Biochemist: A phenylalanine sits among valines on one helix of our target, a TetR/AcrR family transcriptional regulator from Alphaproteobacteria. Facing it is a 64-residue minibinder with two helices.

The target sequence is MSGRRSKTRQKILEAAAEISRESGPGNLSLEAVAARAGVSKGGLLYHFPSKTALLKAVVESFVISFDEELARRKEAKAGGADAMLAAYLELFVEDHDCRRPPPSGLLAALSQDPDFLAPVRKHNRALLDRMRQTASDPAMALVVYLAIQGMRGMNLLGLDVMSDEEFTEAVDKLKAIVGVA

The starting binder is MSDIAWEALILINKFERLEERMEENGEESEEDEELEELLIEEIETLIKMYDDYERRRRRRRRRR

Here is the predicted structure of the unmutated complex.
Amino acid sequence: MSGRRSKTRQKILEAAAEISRESGPGNLSLEAVAARAGVSKGGLLYHFPSKTALLKAVVESFVISFDEELARRKEAKAGGADAMLAAYLELFVEDHDCRRPPPSGLLAALSQDPDFLAPVRKHNRALLDRMRQTASDPAMALVVYLAIQGMRGMNLLGLDVMSDEEFTEAVDKLKAIVGVA
Amino acid sequence: MSDIAWEALILINKFERLEERMEENGEESEEDEELEELLIEEIETLIKMYDDYERRRRRRRRRR
Repeated sequence: MSGRRSKTRQKILEAAAEISRESGPGNLSLEAVAARAGVSKGGLLYHFPSKTALLKAVVESFVISFDEELARRKEAKAGGADAMLAAYLELFVEDHDCRRPPPSGLLAALSQDPDFLAPVRKHNRALLDRMRQTASDPAMALVVYLAIQGMRGMNLLGLDVMSDEEFTEAVDKLKAIVGVA
Repeated sequence: MSDIAWEALILINKFERLEERMEENGEESEEDEELEELLIEEIETLIKMYDDYERRRRRRRRRR
């Protein structure tokens, strides 16, 4: 892909994200996005033929944002033996604080068609591979990964039974295991 | 953000499946139109969740 085309698409996606943050997703119109991005409506439609296509692309950008944030936190912890695990744990704790009672489409997806989760499985497989390849102890990486995903999964399914105090104890133990001071 | 990424991956897959169904059926099914509308609402909810997350993350960065 030419760098010019990639830049135009990226400007449109950034504009859509900005409008979402400023005004809420109900104000996400193709006209508003085109104006914010500095492109014509025709130029926007070339990249995103509908509001639905644009929204899907904005959603895709959230996956990219997660990967970038994890990489950034890992870089900030360079010099530690388990920087990747420490970064993931740190992000998990922040996510938990930010989304205490999250609604989730995961249960709905399982009841409709478990294959809706295939991309989640693929993403998680890749994440676990990276953790095992970079960890001081790959088996420790498995345990930490399972604990975090278990807590996330139970919370998303509405099945978490831990008190706030028990959650803190579990996190403190995970920090000790990973060597986070 | 990790929860947001999971939700995003599921929604993208649901949309791709619906788009494939609509191409096969010619986009006239009332059921498909209702499903699309529901998925758009889920996307709009997810965008709001990400905005809330970003606001909370920025407050933490301000504190240092």

Structural biologist: All structures and binding effects here are computed, and only experiments could confirm them. Each variant is compared with the incumbent, the best design so far.

Biochemist: In the binder's first helix, Ile12 packs on the target's Val59 and Glu60, and Lys14 on its Phe116. Would it bind better or worse after I12Q and K14W?

Structural biologist: Worse, by the prediction, so both are dropped. Trp14 adds the target's Gly105 and Ala109, but Gln12 keeps only Glu60. Losing hydrophobic cover on Val59 may be the cost, though either edit could be responsible.

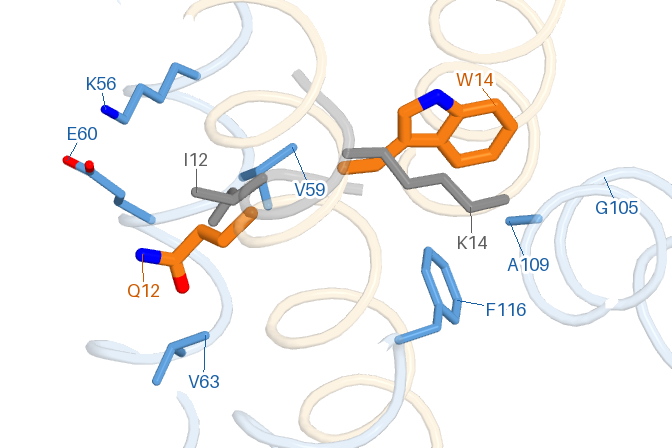
I12Q and K14W near the target's Val59, Glu60 and Phe116, with old side chains gray, new ones orange and target residues blue. In every panel, a dashed line is a polar contact in that particular model; the description keeps to bonds found in a majority of the models.

Biochemist: The binder's Asp3 forms salt bridges with the target's Arg99 and Arg152. Is the D3Y variant better, worse or the same?

Structural biologist: The same, approximately, as modelled, so Asp3 stays. Tyr3 rests on the target's Pro102 and Pro103, and ring packing may offset the lost charge pairing.

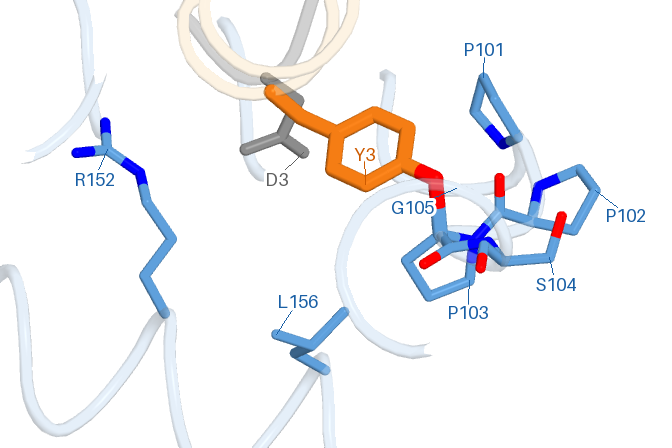
D3Y with the target's Pro102, Pro103 and Arg152.

Biochemist: In the binder's second helix, Leu46 and Tyr50 both lie against the target's Phe62. What happens to binding with L46W and Y50L?

Structural biologist: Predicted binding deteriorates sharply, and the pair is rejected. The complex is too uncertain for its contacts to be read. Enlarging one side chain while shrinking the other may spoil the fit around Phe62.

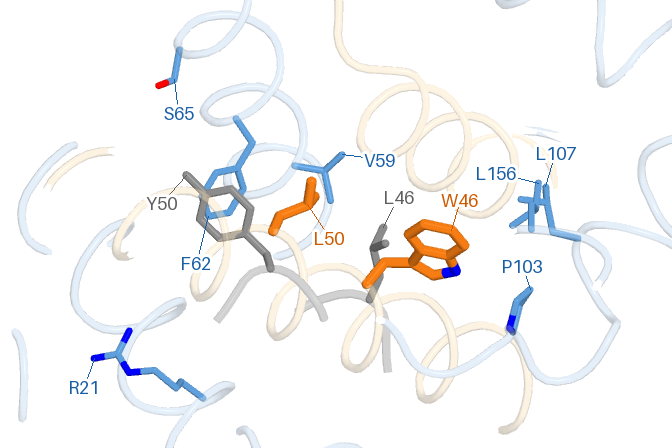
L46W and Y50L near the target's Arg21, Val59 and Phe62.

Biochemist: The binder's Glu19 pairs with the target's Lys56, and Leu46 still meets that Phe62. Explain what E19Q with L46A does.

Structural biologist: It greatly impairs modelled binding, so neither is kept. Gln19 only brushes the target's Thr52, and Ala46 hardly reaches Phe62. A salt bridge and hydrophobic packing go together, so I cannot divide the blame.

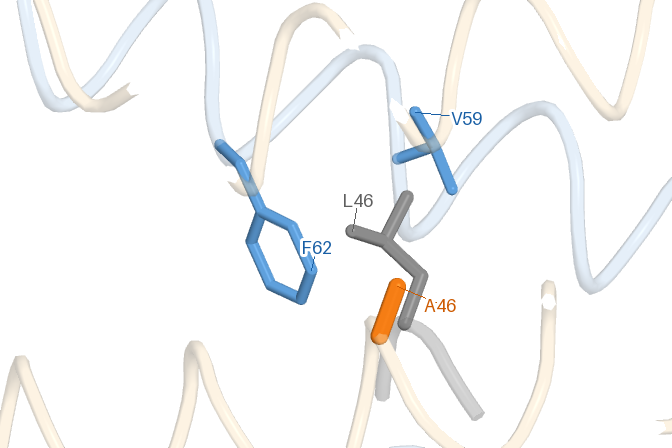
L46A with the target's Val59 and Phe62.

Biochemist: Ala8, in the binder's first helix, touches the target's Val59. How does A8L affect recognition?

Structural biologist: Recognition is predicted to suffer badly, and Ala8 stays. No reliable binding arrangement emerges. The helices probably approach too closely here to admit leucine, however well its chemistry suits a valine.

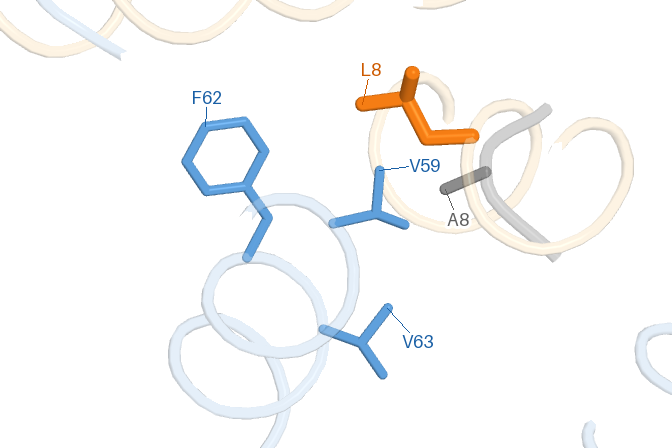
A8L with the target's Val59, Phe62 and Val63.

Biochemist: The binder's Tyr53, in its second helix, packs on the target's Asp95 and Cys98. Does Y53P strengthen, weaken or preserve binding?

Structural biologist: It weakens it, by this estimate, and is discarded. The binder shifts, with Pro53 meeting the target's Glu69 and Leu91. Proline removes the aromatic ring and a backbone hydrogen-bond donor, so both packing and the helix may suffer.

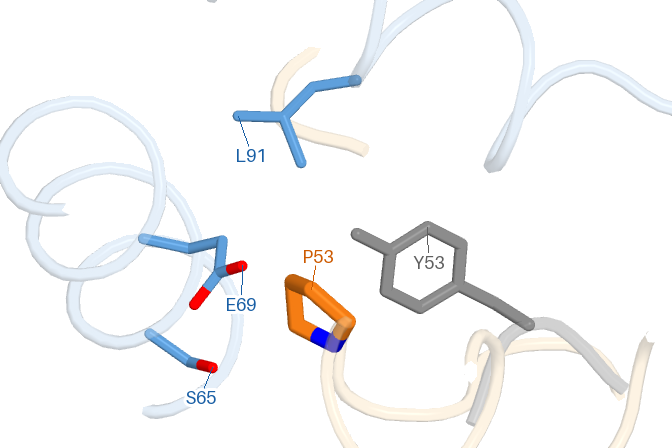
Y53P near the target's Glu69 and Leu91, with the old binder laid onto the new pose.

Biochemist: The binder's Arg56 packs on the target's Cys98 and hydrogen-bonds to its backbone. Would binding be better or worse after R56K?

Structural biologist: Neither, it is expected to be similar, and the incumbent stands. Lys56 keeps the packing without the hydrogen bond, which suggests that bond contributes little.

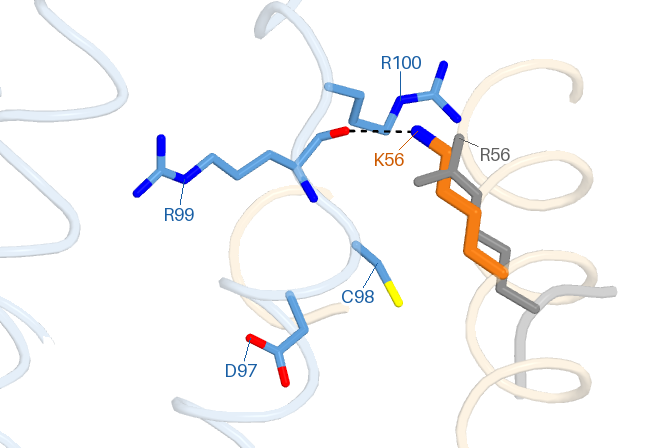
R56K beside the target's Asp97, Cys98 and Arg99.

Biochemist: Back to the binder's Tyr53, against the target's Asp95 and Cys98. Is Y53F better, worse or the same?

Structural biologist: Much the same in the prediction, so tyrosine remains. Phe53 touches the same residues. The hydroxyl seems dispensable here, provided the ring is present.

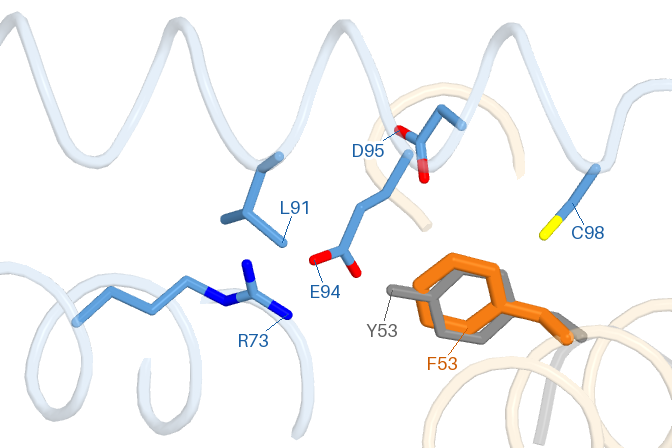
Y53F with the target's Glu94, Asp95 and Cys98.

Biochemist: The binder's Glu7 touches the target's Gly105 and hydrogen-bonds to its backbone, while Glu44 packs on the target's Pro25 and pairs with its Lys51. What happens with E7D and E44K?

Structural biologist: Predicted binding stays about level, and neither is adopted. Asp7 hydrogen-bonds to the target backbone at Gly105 and Leu106. The binder's Lys44 keeps Pro25 but loses the salt bridge. That bridge may matter little, or the edits may cancel.

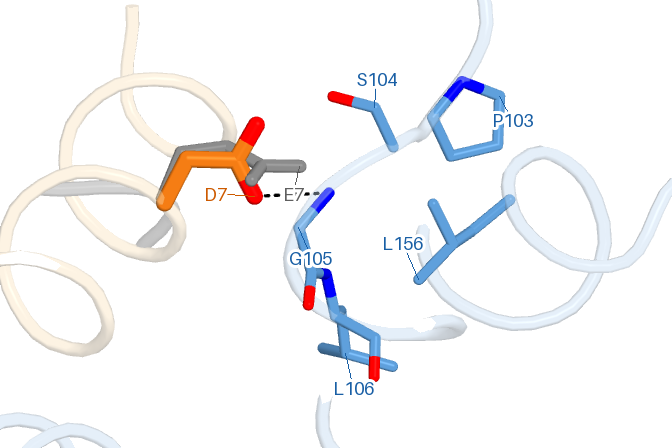
E7D beside the target's Gly105 and Leu106.

Biochemist: The binder therefore still has Glu7 against the target's Gly105. Explain what E7I does.

Structural biologist: It enhances computed binding, and this variant becomes the incumbent. Ile7 gives up the hydrogen bond and packs on the target's Pro102, Leu106 and Leu110. The binder's Ile10 also gains the target's Leu110 and Phe116. This greasy patch probably suits a hydrocarbon better than either acid, which is costly to strip of water.

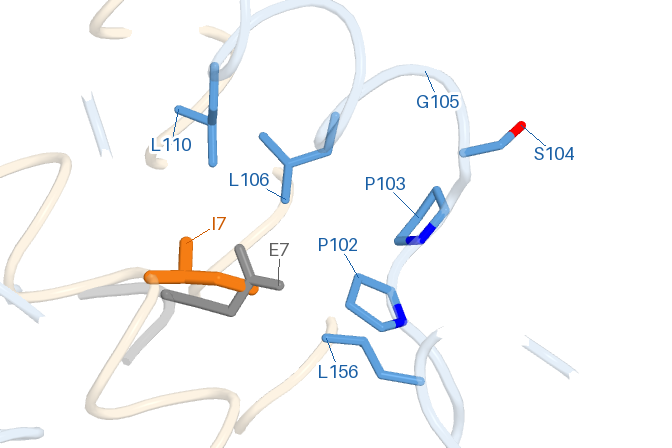
E7I with the target's Pro102, Leu106 and Leu110.

Biochemist: One helical turn along, the binder's Leu11 now touches the target's Leu110. How does L11E affect recognition?

Structural biologist: Recognition suffers in the model, so Leu11 stays. Glu11 finds no lasting partner, and the binder's Ile7 also loses Leu110. A charge seems to disturb this hydrophobic cluster.

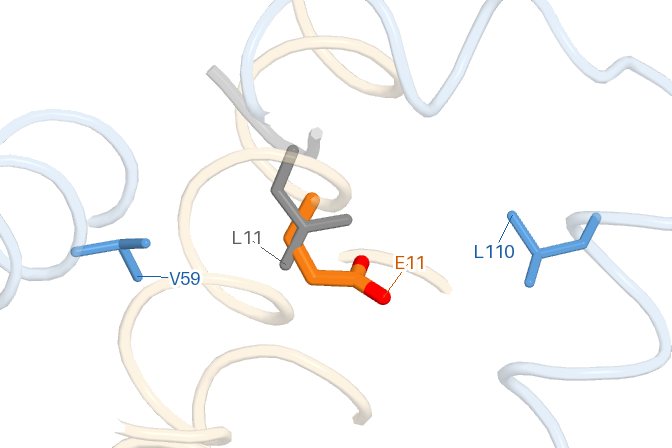
L11E with the target's Val59 and Leu110.

Biochemist: Near the binder's C-terminus, Arg60 packs on the target's Asp97 and hydrogen-bonds to its backbone. What is your estimate for R60Q?

Structural biologist: It roughly preserves binding, by this estimate, and is not taken up. Gln60 merely grazes the target's Glu94, Asp97 and Cys98. The arginine's contacts are probably peripheral and easily replaced by water.

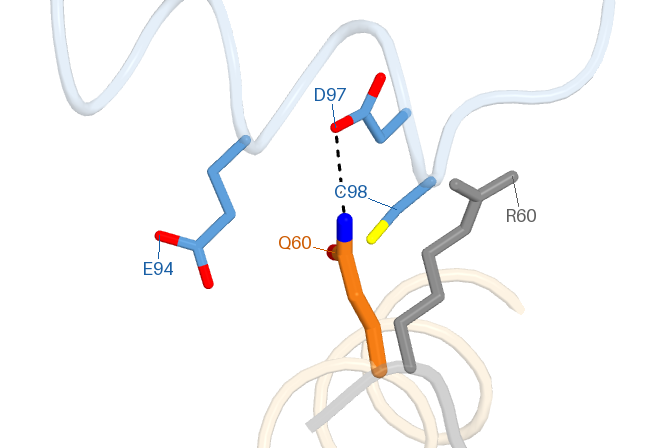
R60Q near the target's Glu94, Asp97 and Cys98.

Biochemist: The binder's Tyr53 now hydrogen-bonds to the target's Asp95, besides packing there and on Cys98. Its Arg61 pairs with the target's Glu94 but lies near the like-charged Arg73. Better or worse after Y53Q and R61Y?

Structural biologist: Worse, the prediction says, so the incumbent holds. Gln53 keeps both neighbours without the hydrogen bond, and Tyr61 has no stable target contact. Losing the ring at 53 would fit the proline and phenylalanine results, but this variant cannot isolate it.

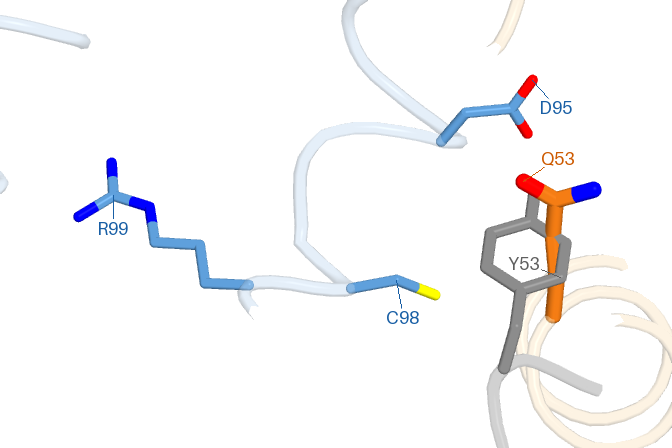
Y53Q with the target's Asp95, Cys98 and Arg99.

Biochemist: The binder's Ala8 now just skims the target's Val59 and Val63. Is A8F better, worse or the same?

Structural biologist: Far worse, as computed, and it is rejected. As with leucine, the binder has no trustworthy placement. Alanine's light contact apparently does not mean there is room to fill.

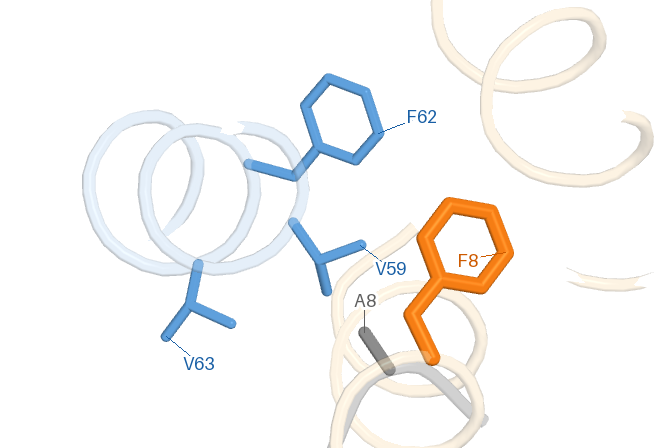
A8F with the target's Val59, Phe62 and Val63.

Biochemist: Asn13, in the binder's first helix, packs on the target's Pro119, and Arg61 remains near the target's Glu94 and Arg73. What happens with N13A and R61Y?

Structural biologist: Predicted binding improves, and both edits enter the incumbent. Ala13 touches the target's Phe116 and Pro119, and the binder's Leu9 gains the target's Pro119 and Val120. A small, helix-favoring residue may settle better against these nonpolar groups. Tyr61 again has no lasting contact, but losing arginine removes a repulsion along with a salt bridge, so the credit cannot be assigned.

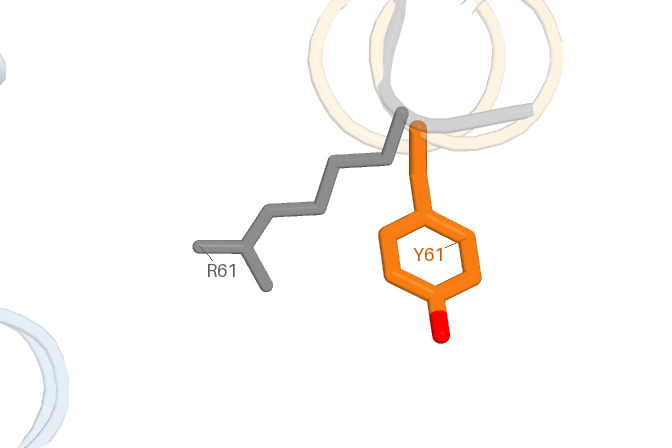
R61Y, with the old binder laid onto the new pose and no target residue close enough to be drawn.

Biochemist: With the binder's Ala13 against the target's Phe116 and Pro119, explain what A13K does.

Structural biologist: It impairs predicted binding, so alanine stays. Lys13 touches the same residues, but the binder's Ile12 loses the target's Lys56. A long, charged side chain may fit this nonpolar spot poorly and nudge the helix.

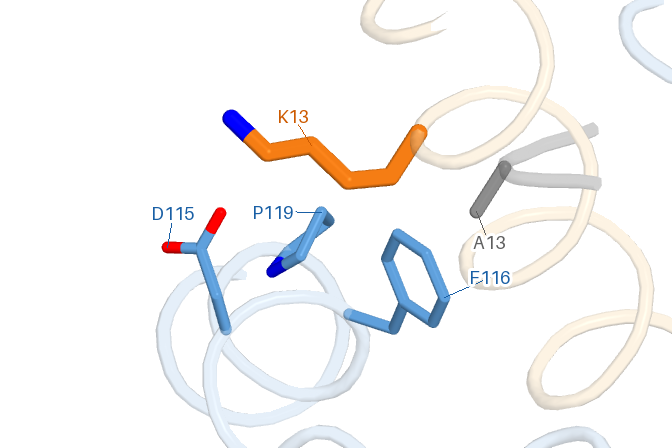
A13K with the target's Asp115, Phe116 and Pro119.

Biochemist: Glu36, in the binder's second helix, hydrogen-bonds to the target's Thr52. How does E36T affect recognition?

Structural biologist: Recognition improves in the model, making this the incumbent. Thr36 only grazes the target's Thr52 and Leu55, which hardly explains the gain. Far away, the binder's Met1 and Ser2 gain backbone hydrogen bonds with the target's Leu91, so a subtle reseating may contribute.

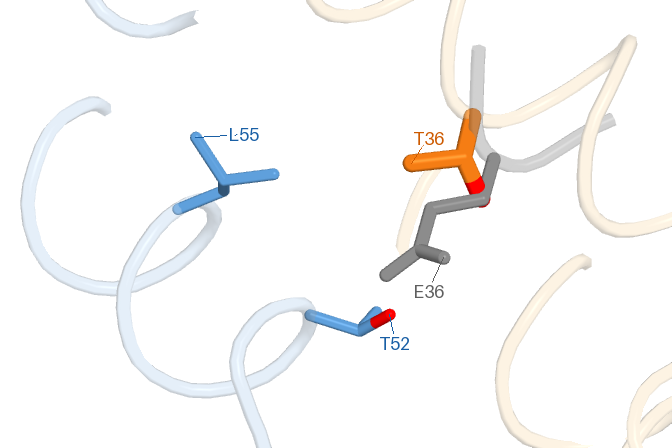
E36T with the target's Thr52 and Leu55.

Biochemist: Which design comes out best overall?

Structural biologist: The one carrying E7I, N13A, E36T and R61Y. Its predicted binding is far better than the starting design's, and its modelled interface is confident.

Its sequence is MSDIAWIALILIAKFERLEERMEENGEESEEDEELTELLIEEIETLIKMYDDYERRRRRRYRRR

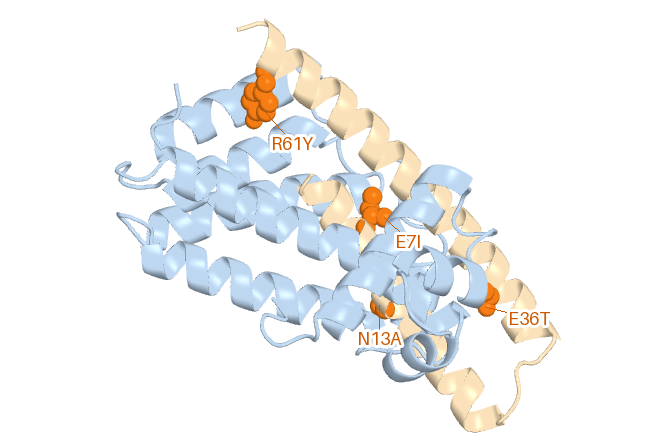
The whole final complex, with the target pale blue, the binder pale orange and side chains that differ from the start as orange spheres.

Biochemist: What does this target want from a binder?

Structural biologist: The predictions favor hydrophobic cover over the target's Val59 and Phe62. In the final model, the binder's Leu11, Ile12, Phe15 and Ile43 cover Val59, while its Ile4, Leu46, Ile47 and Tyr50 surround Phe62. The binder's Trp6, Leu9 and Ile10 extend the packing toward the target's Pro103, Leu106 and Val120. Several of these binder residues are never edited, so their importance is inferred from contacts.

The predictions also favor alanine at binder positions 8 and 13, an aromatic ring at 53 and threonine over glutamate at 36. Isoleucine is preferred at 7, although its initial contacts do not persist in the final model. Around the edge, the binder's Glu16 and Glu19 pair with the target's Lys56, while binder positions 3, 56 and 60 tolerate the replacements tried.

What the predictions disfavor in the binder is bulk at 8, an acid at 11, lysine at 13 and proline at 53. Resizing Leu46 also looks risky, though both such variants carry a second edit.